Interviewer: A lone tryptophan marks the binding site on this target, a polyprotein from Oomycota, or possibly one domain of it. The target sequence is: MIRNARSAAEAWHTLKEFCVKSNLHNRVQLRKQLHEFRMGSGDYLMEHFMRFDDNCLKLAAVGDEVADDEKLVILLGSLSSDYDSMVKIIEAKGSVNVFEAKELLHREFESICHDLARSLAPAT

The starting design, a 64-residue minibinder with two helices, is: SELEFHMKRLKRLYKIFEERMAKGDEAIENIENLTMEKFEQMMADLIETSMEIQITQGIIIALL

Modelled complex:
């Protein structure tokens, strides 16, 4: 027989809270990693996209899928300052999805590479 | 595939966990009919399900 009903109810409530918190730990860590993920100056954009997508896949696989509009915000915030001008353009459009954002960012990557190649070319 | 097996298992485990919390809540509401043995079993069952969830999450993450 249960001898102290208040104590048993408190123990049950405490256990539920502990288990719920424990079940969320991996998802919280993956979300934290996703938000802290940053592109270094000079990093390849396509490699950055692959790593971003891998993190999103891990979250989806454990039942915590990131919405497309949230993905866009996180992706844009993770880029190096080389892309600040394109990020402003994407934000101003206001209706760009993640796929379209990646296409625009890839065009910016190609422009940056072309400008670098021009600046390194010998003057003749 | 191994990944699909564990993802399906995780969905089932989340459902079992919710069900065990609900059954435990109901048992606490009727605590005058709850034996210490049954109380200890429902706590053990919840812990076991929580541990299986965490292990399965870890396996999925390692496969990716």

Designer: Every structure and binding effect here is predicted, and none of these binders has been made or tested.

Interviewer: Would L10V/L64A in the binder be a gain or a loss for binding?

Designer: Neither is predicted, so the starting sequence remains the working design. In the first helix, position 10 trades target V62 for A61. At the tail, alanine loses most of leucine's packing against target K58, while binder L63 gains a backbone hydrogen bond to it, perhaps compensating.

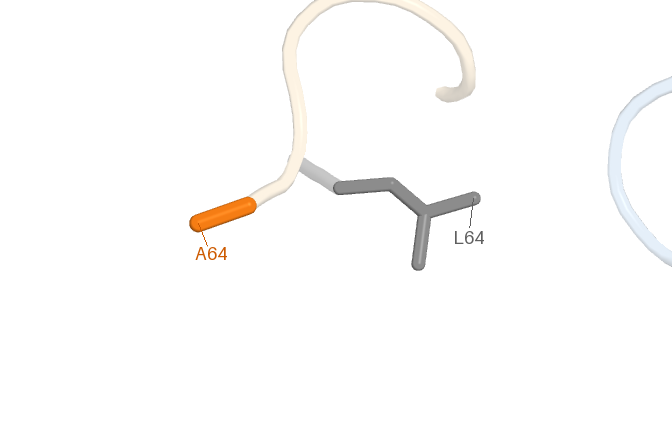
L64A, with the old binder overlaid on the new pose, the old side chain gray and the new orange; target residues, blue elsewhere, are too distant to appear. Throughout, dashed lines are the polar contacts of just the one model drawn; the description keeps to bonds found in a majority of the models.

Interviewer: Any binding penalty from I53H/Q57S?

Designer: Yes, a large predicted penalty. In the second helix, I53 rests against target N23, while Q57 hydrogen-bonds to target N26 and the N23 backbone. Serine may be too short to do likewise, but this candidate cannot be placed reliably, and either mutation could be responsible.

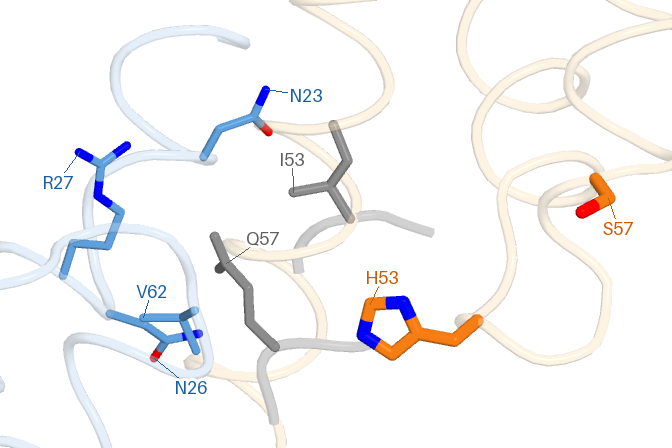
I53H/Q57S overlaid on the earlier pose, with target N23, N26, R27 and V62.

Interviewer: Is M7Q/L34I affinity-enhancing, reducing or neutral?

Designer: Enhancing, by prediction, and it becomes the working design. Position 7 in the first helix now only grazes target A61, and loop position 34 loses steady contact with target I2. Binder F39 replaces M42 against target W12, and binder L64 reaches target L57. These shifts don't clearly explain the gain.

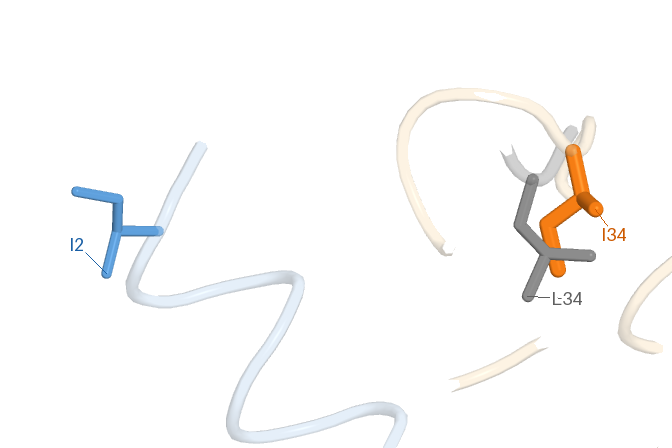
L34I beside target I2.

Interviewer: Does D25W/F39Y bind more tightly or more loosely than the working design?

Designer: More loosely, as modelled. In the first helix, D25 hydrogen-bonds to target W12 and forms a salt bridge with target K16; tryptophan offers only packing against W12. In the second helix, Y39 gains a hydrogen bond to the target's A8 backbone but exchanges W12 for I2. Losing aspartate's polar bonds is a plausible cost.

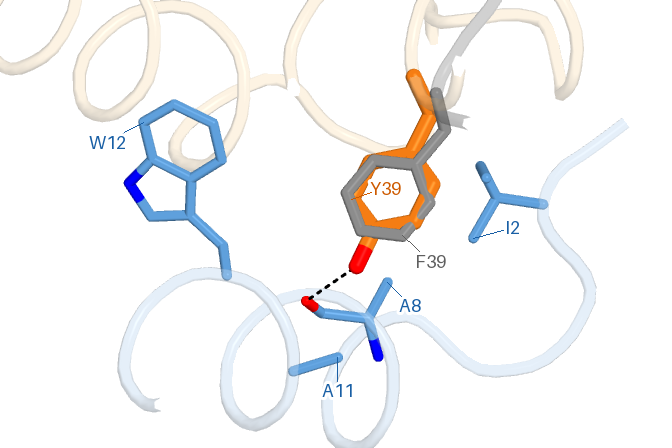
F39Y with target I2, A8, A11 and W12.

Interviewer: If the binder carried I53P, would binding get stronger?

Designer: No, it is expected to weaken sharply. The isoleucine against target N23 is gone, and no dependable binding arrangement emerges. Proline lacks the backbone hydrogen that helices rely on, so it probably distorts the second helix.

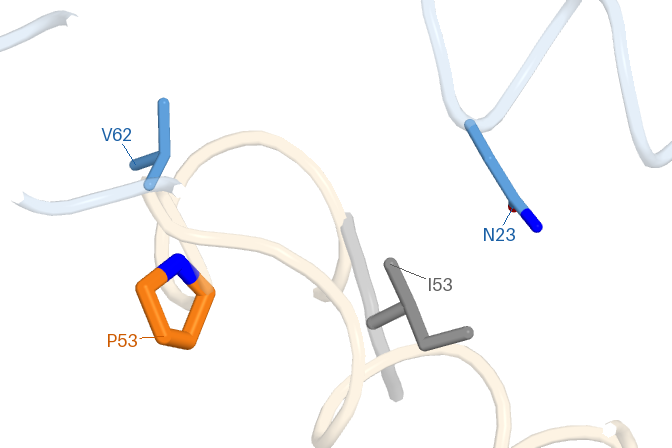
I53P overlaid on the earlier pose, with target N23 and V62.

Interviewer: Is M43L/Q57N a gain or a loss?

Designer: A computed loss. In the second helix, L43 keeps methionine's contacts with target W12 and L15. N57, one carbon shorter than glutamine, loses the hydrogen bonds to target N23 and N26. Insufficient reach seems the likelier cause, though neither mutation is isolated.

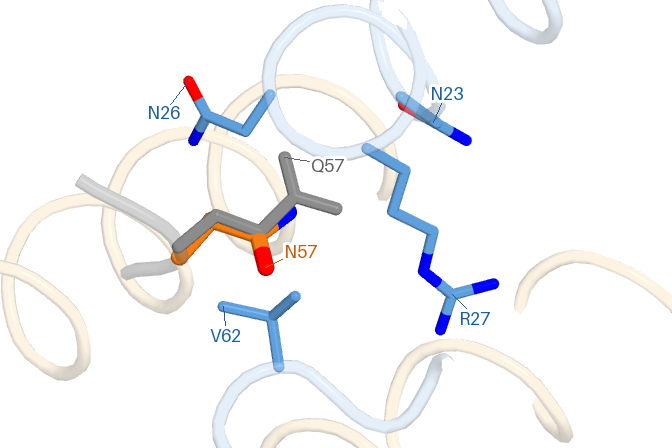
Q57N with target N23, N26, R27 and V62.

Interviewer: Does G24R/I61T carry a penalty?

Designer: Yes, a heavy one is predicted. Binder G24, in the first helix, sits at the edge of target W12, while I61, in the second, lies against target N26, L30 and V62. Arginine might crowd the first spot and threonine leave the second poorly covered, but the candidate's placement is too uncertain to tell.

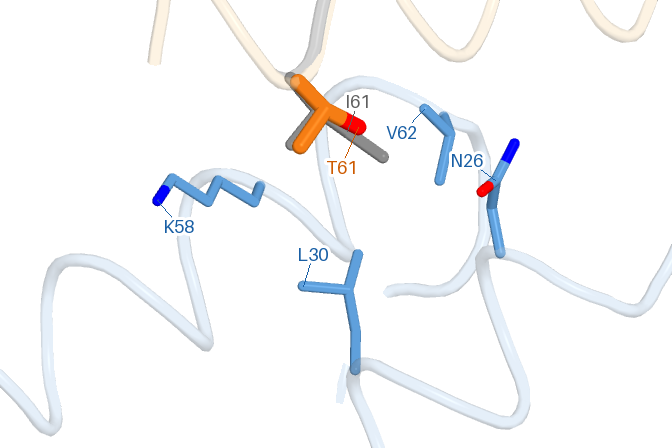
I61T overlaid on the earlier pose, with target N26, L30, K58 and V62.

Interviewer: How would you categorise I31V?

Designer: Affinity-neutral in the prediction, so I31 stays. This loop residue touches target A5, and valine keeps that contact while adding I2. A slightly smaller branched hydrophobe apparently serves equally well.

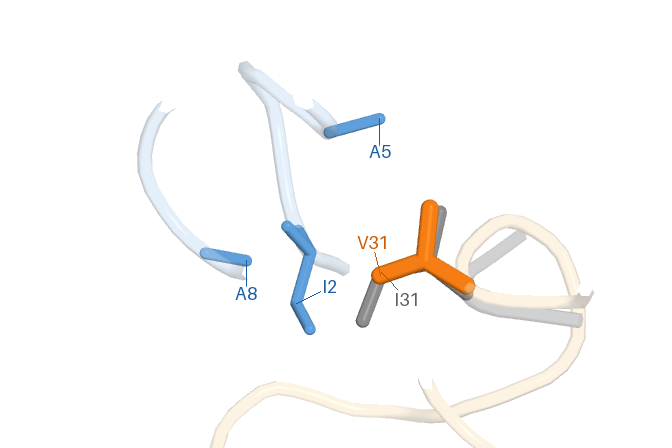
I31V with target I2, A5 and A8.

Interviewer: Is binding tighter or looser with M36E/Q57E?

Designer: Tighter, as computed, and this becomes the working design. Binder E57 has glutamine's reach and keeps the hydrogen bond to target N26, giving up the one to N23 while gaining a salt bridge with target R27. Early in the second helix, E36 meets target I2, where methionine no longer has steady contact. The charge pairing is an attractive explanation, but both mutations may contribute.

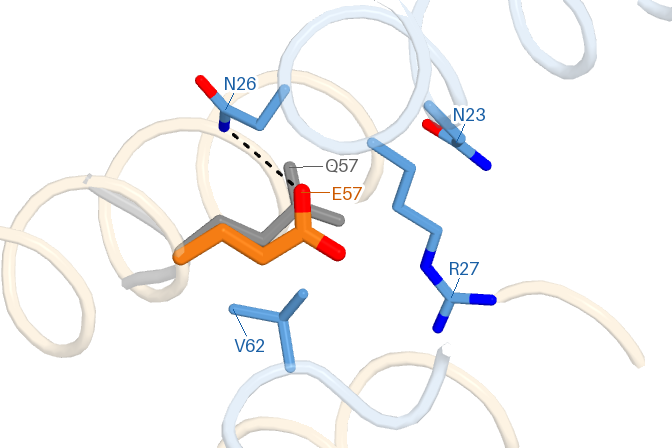
Q57E with target N23, N26, R27 and V62.

Interviewer: Would L10M/D25Q strengthen binding?

Designer: No, predicted binding falls steeply. Binder M10 loses leucine's packing against target V62. Neutral Q25 keeps neither the salt bridge to target K16 nor the hydrogen bond to W12. Both candidates replacing D25 fare worse, suggesting that aspartate matters, although each carries another mutation.

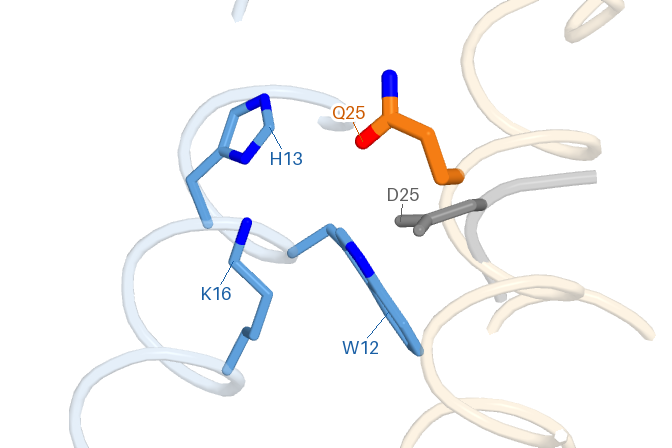
D25Q with target W12, H13 and K16.

Interviewer: Would Q54H/I60F be a gain or a loss?

Designer: A large predicted loss. Both sit in the second helix. H54 loses glutamine's packing against target S22 and its backbone hydrogen bond to N26, while F60 leaves target V62 for K58. The bond between binder S50 and target N23 also goes, so the rings may unseat the helix.

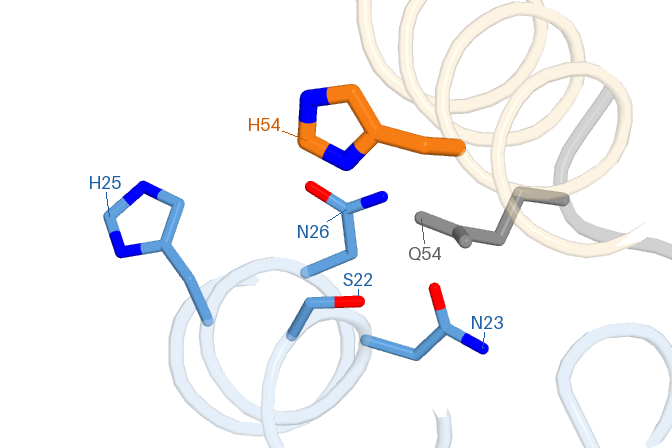
Q54H with target S22, N23, H25 and N26.

Interviewer: Any penalty from I31V in the current working design?

Designer: None is predicted, and no bonus either, so isoleucine remains. Both side chains touch target I2 and A5, suggesting that the extra carbon adds little.

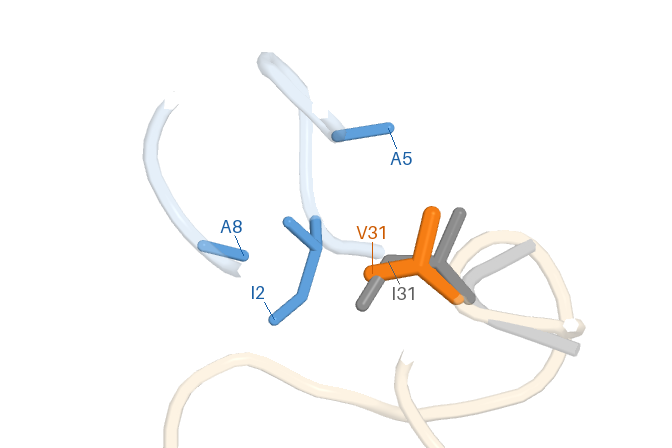
I31V beside target I2, A5 and A8.

Interviewer: Which category fits G24D/E36D?

Designer: Affinity-reducing, as modelled. Binder D24 makes fuller contact with target W12 than glycine does, and D36 still touches target I2. Elsewhere, binder I28, I34 and I61 each lose a contact while I31 and L64 gain, leaving the cause unclear.

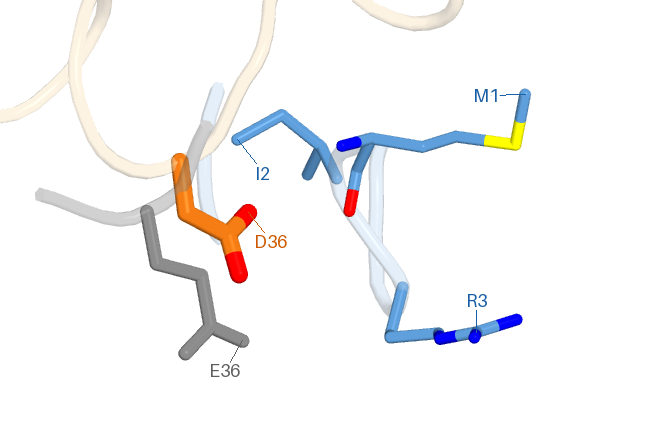
E36D with target M1, I2 and R3.

Interviewer: Does Q54Y/I60V hold the target more tightly or more loosely?

Designer: More loosely, by prediction. Binder Y54 loses target S22 and only skims H25 and N26, while the smaller V60 loses target V62. The salt bridge from binder E57 to target R27 disappears too. Either mutation could be disturbing the fit along this helix.

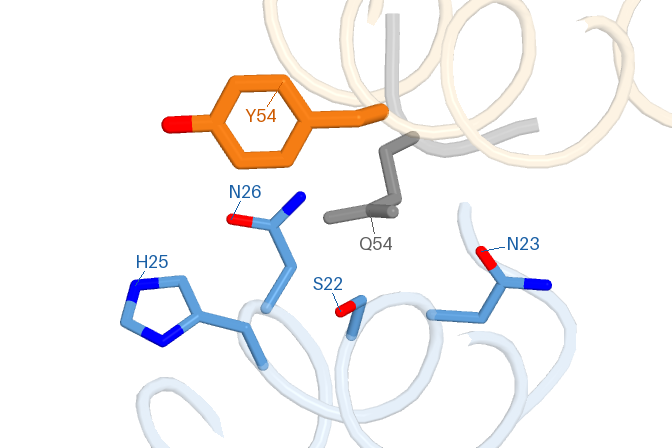
Q54Y with target S22, N23, H25 and N26.

Interviewer: Would binding get stronger with I34L?

Designer: No, it is expected to stay about the same, and I34 is kept. Both residues now touch target I2, and leucine adds a backbone-to-backbone hydrogen bond without evident benefit. This reversal hints that M7Q matters more in the earlier pair, though the background differs.

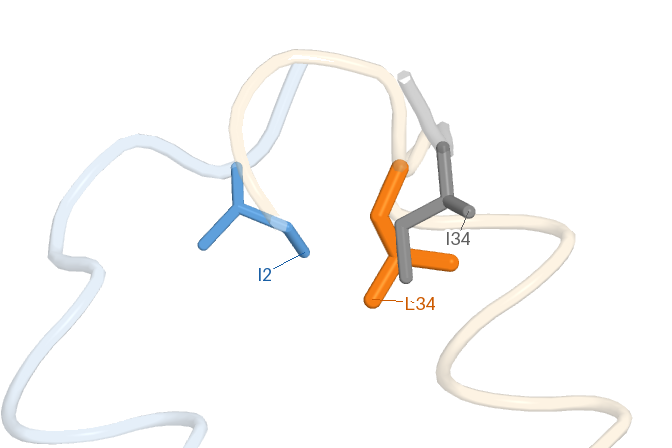
I34L beside target I2.

Interviewer: Is G58L a gain or a loss?

Designer: A predicted gain, and it is carried forward. Glycine in the second helix hardly reaches target N26, whereas leucine settles against it. Binder Q54 also gains a hydrogen bond to the target's S22 backbone. Leucine may both fill a gap and steady the helix, since it favors helical structure much more than glycine does.

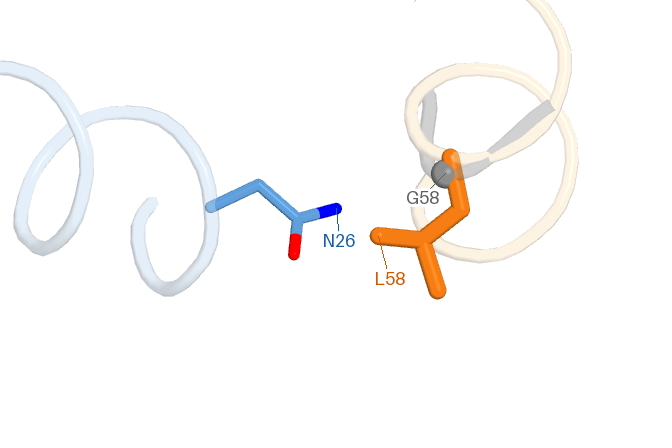
G58L beside target N26.

Interviewer: Which design is best overall?

Designer: The one carrying M7Q/L34I/M36E/Q57E/G58L, predicted to bind far better than the start, with a confidently modelled interface: SELEFHQKRLKRLYKIFEERMAKGDEAIENIENITEEKFEQMMADLIETSMEIQITELIIIALL

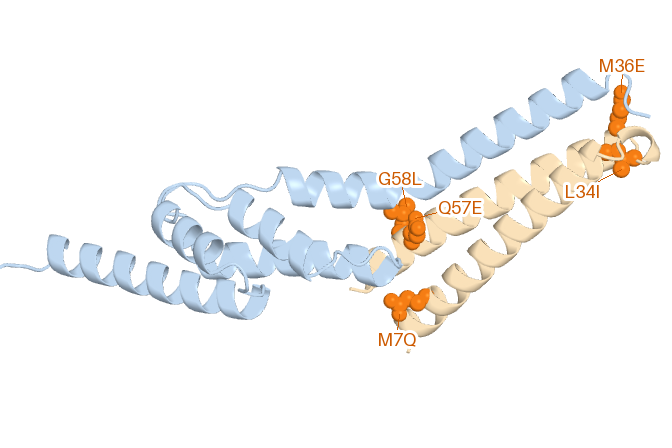
The final complex, with the target pale blue, the binder pale orange and side chains differing from the start as orange spheres.

Interviewer: What does this target want from a binder?

Designer: The predictions favor hydrophobic cover with well-placed acids. Binder I28, F39, M43 and L46 surround target W12, while binder L10, I60 and I61 cover target V62. Aspartate at binder position 25 pairs with target W12 and K16, and glutamate at 57 reaches target N26 and R27. Nearby, the favored binder residues are isoleucine at 53, glutamine at 54 and leucine at 58, lining target N23, S22 and N26 respectively.

Binder loop positions 31 and 34 tolerate similar hydrophobes. The predictions argue against proline at 53 and, on the evidence of paired mutations only, against replacing D25, shortening 57, putting rings at 54 or making 61 polar.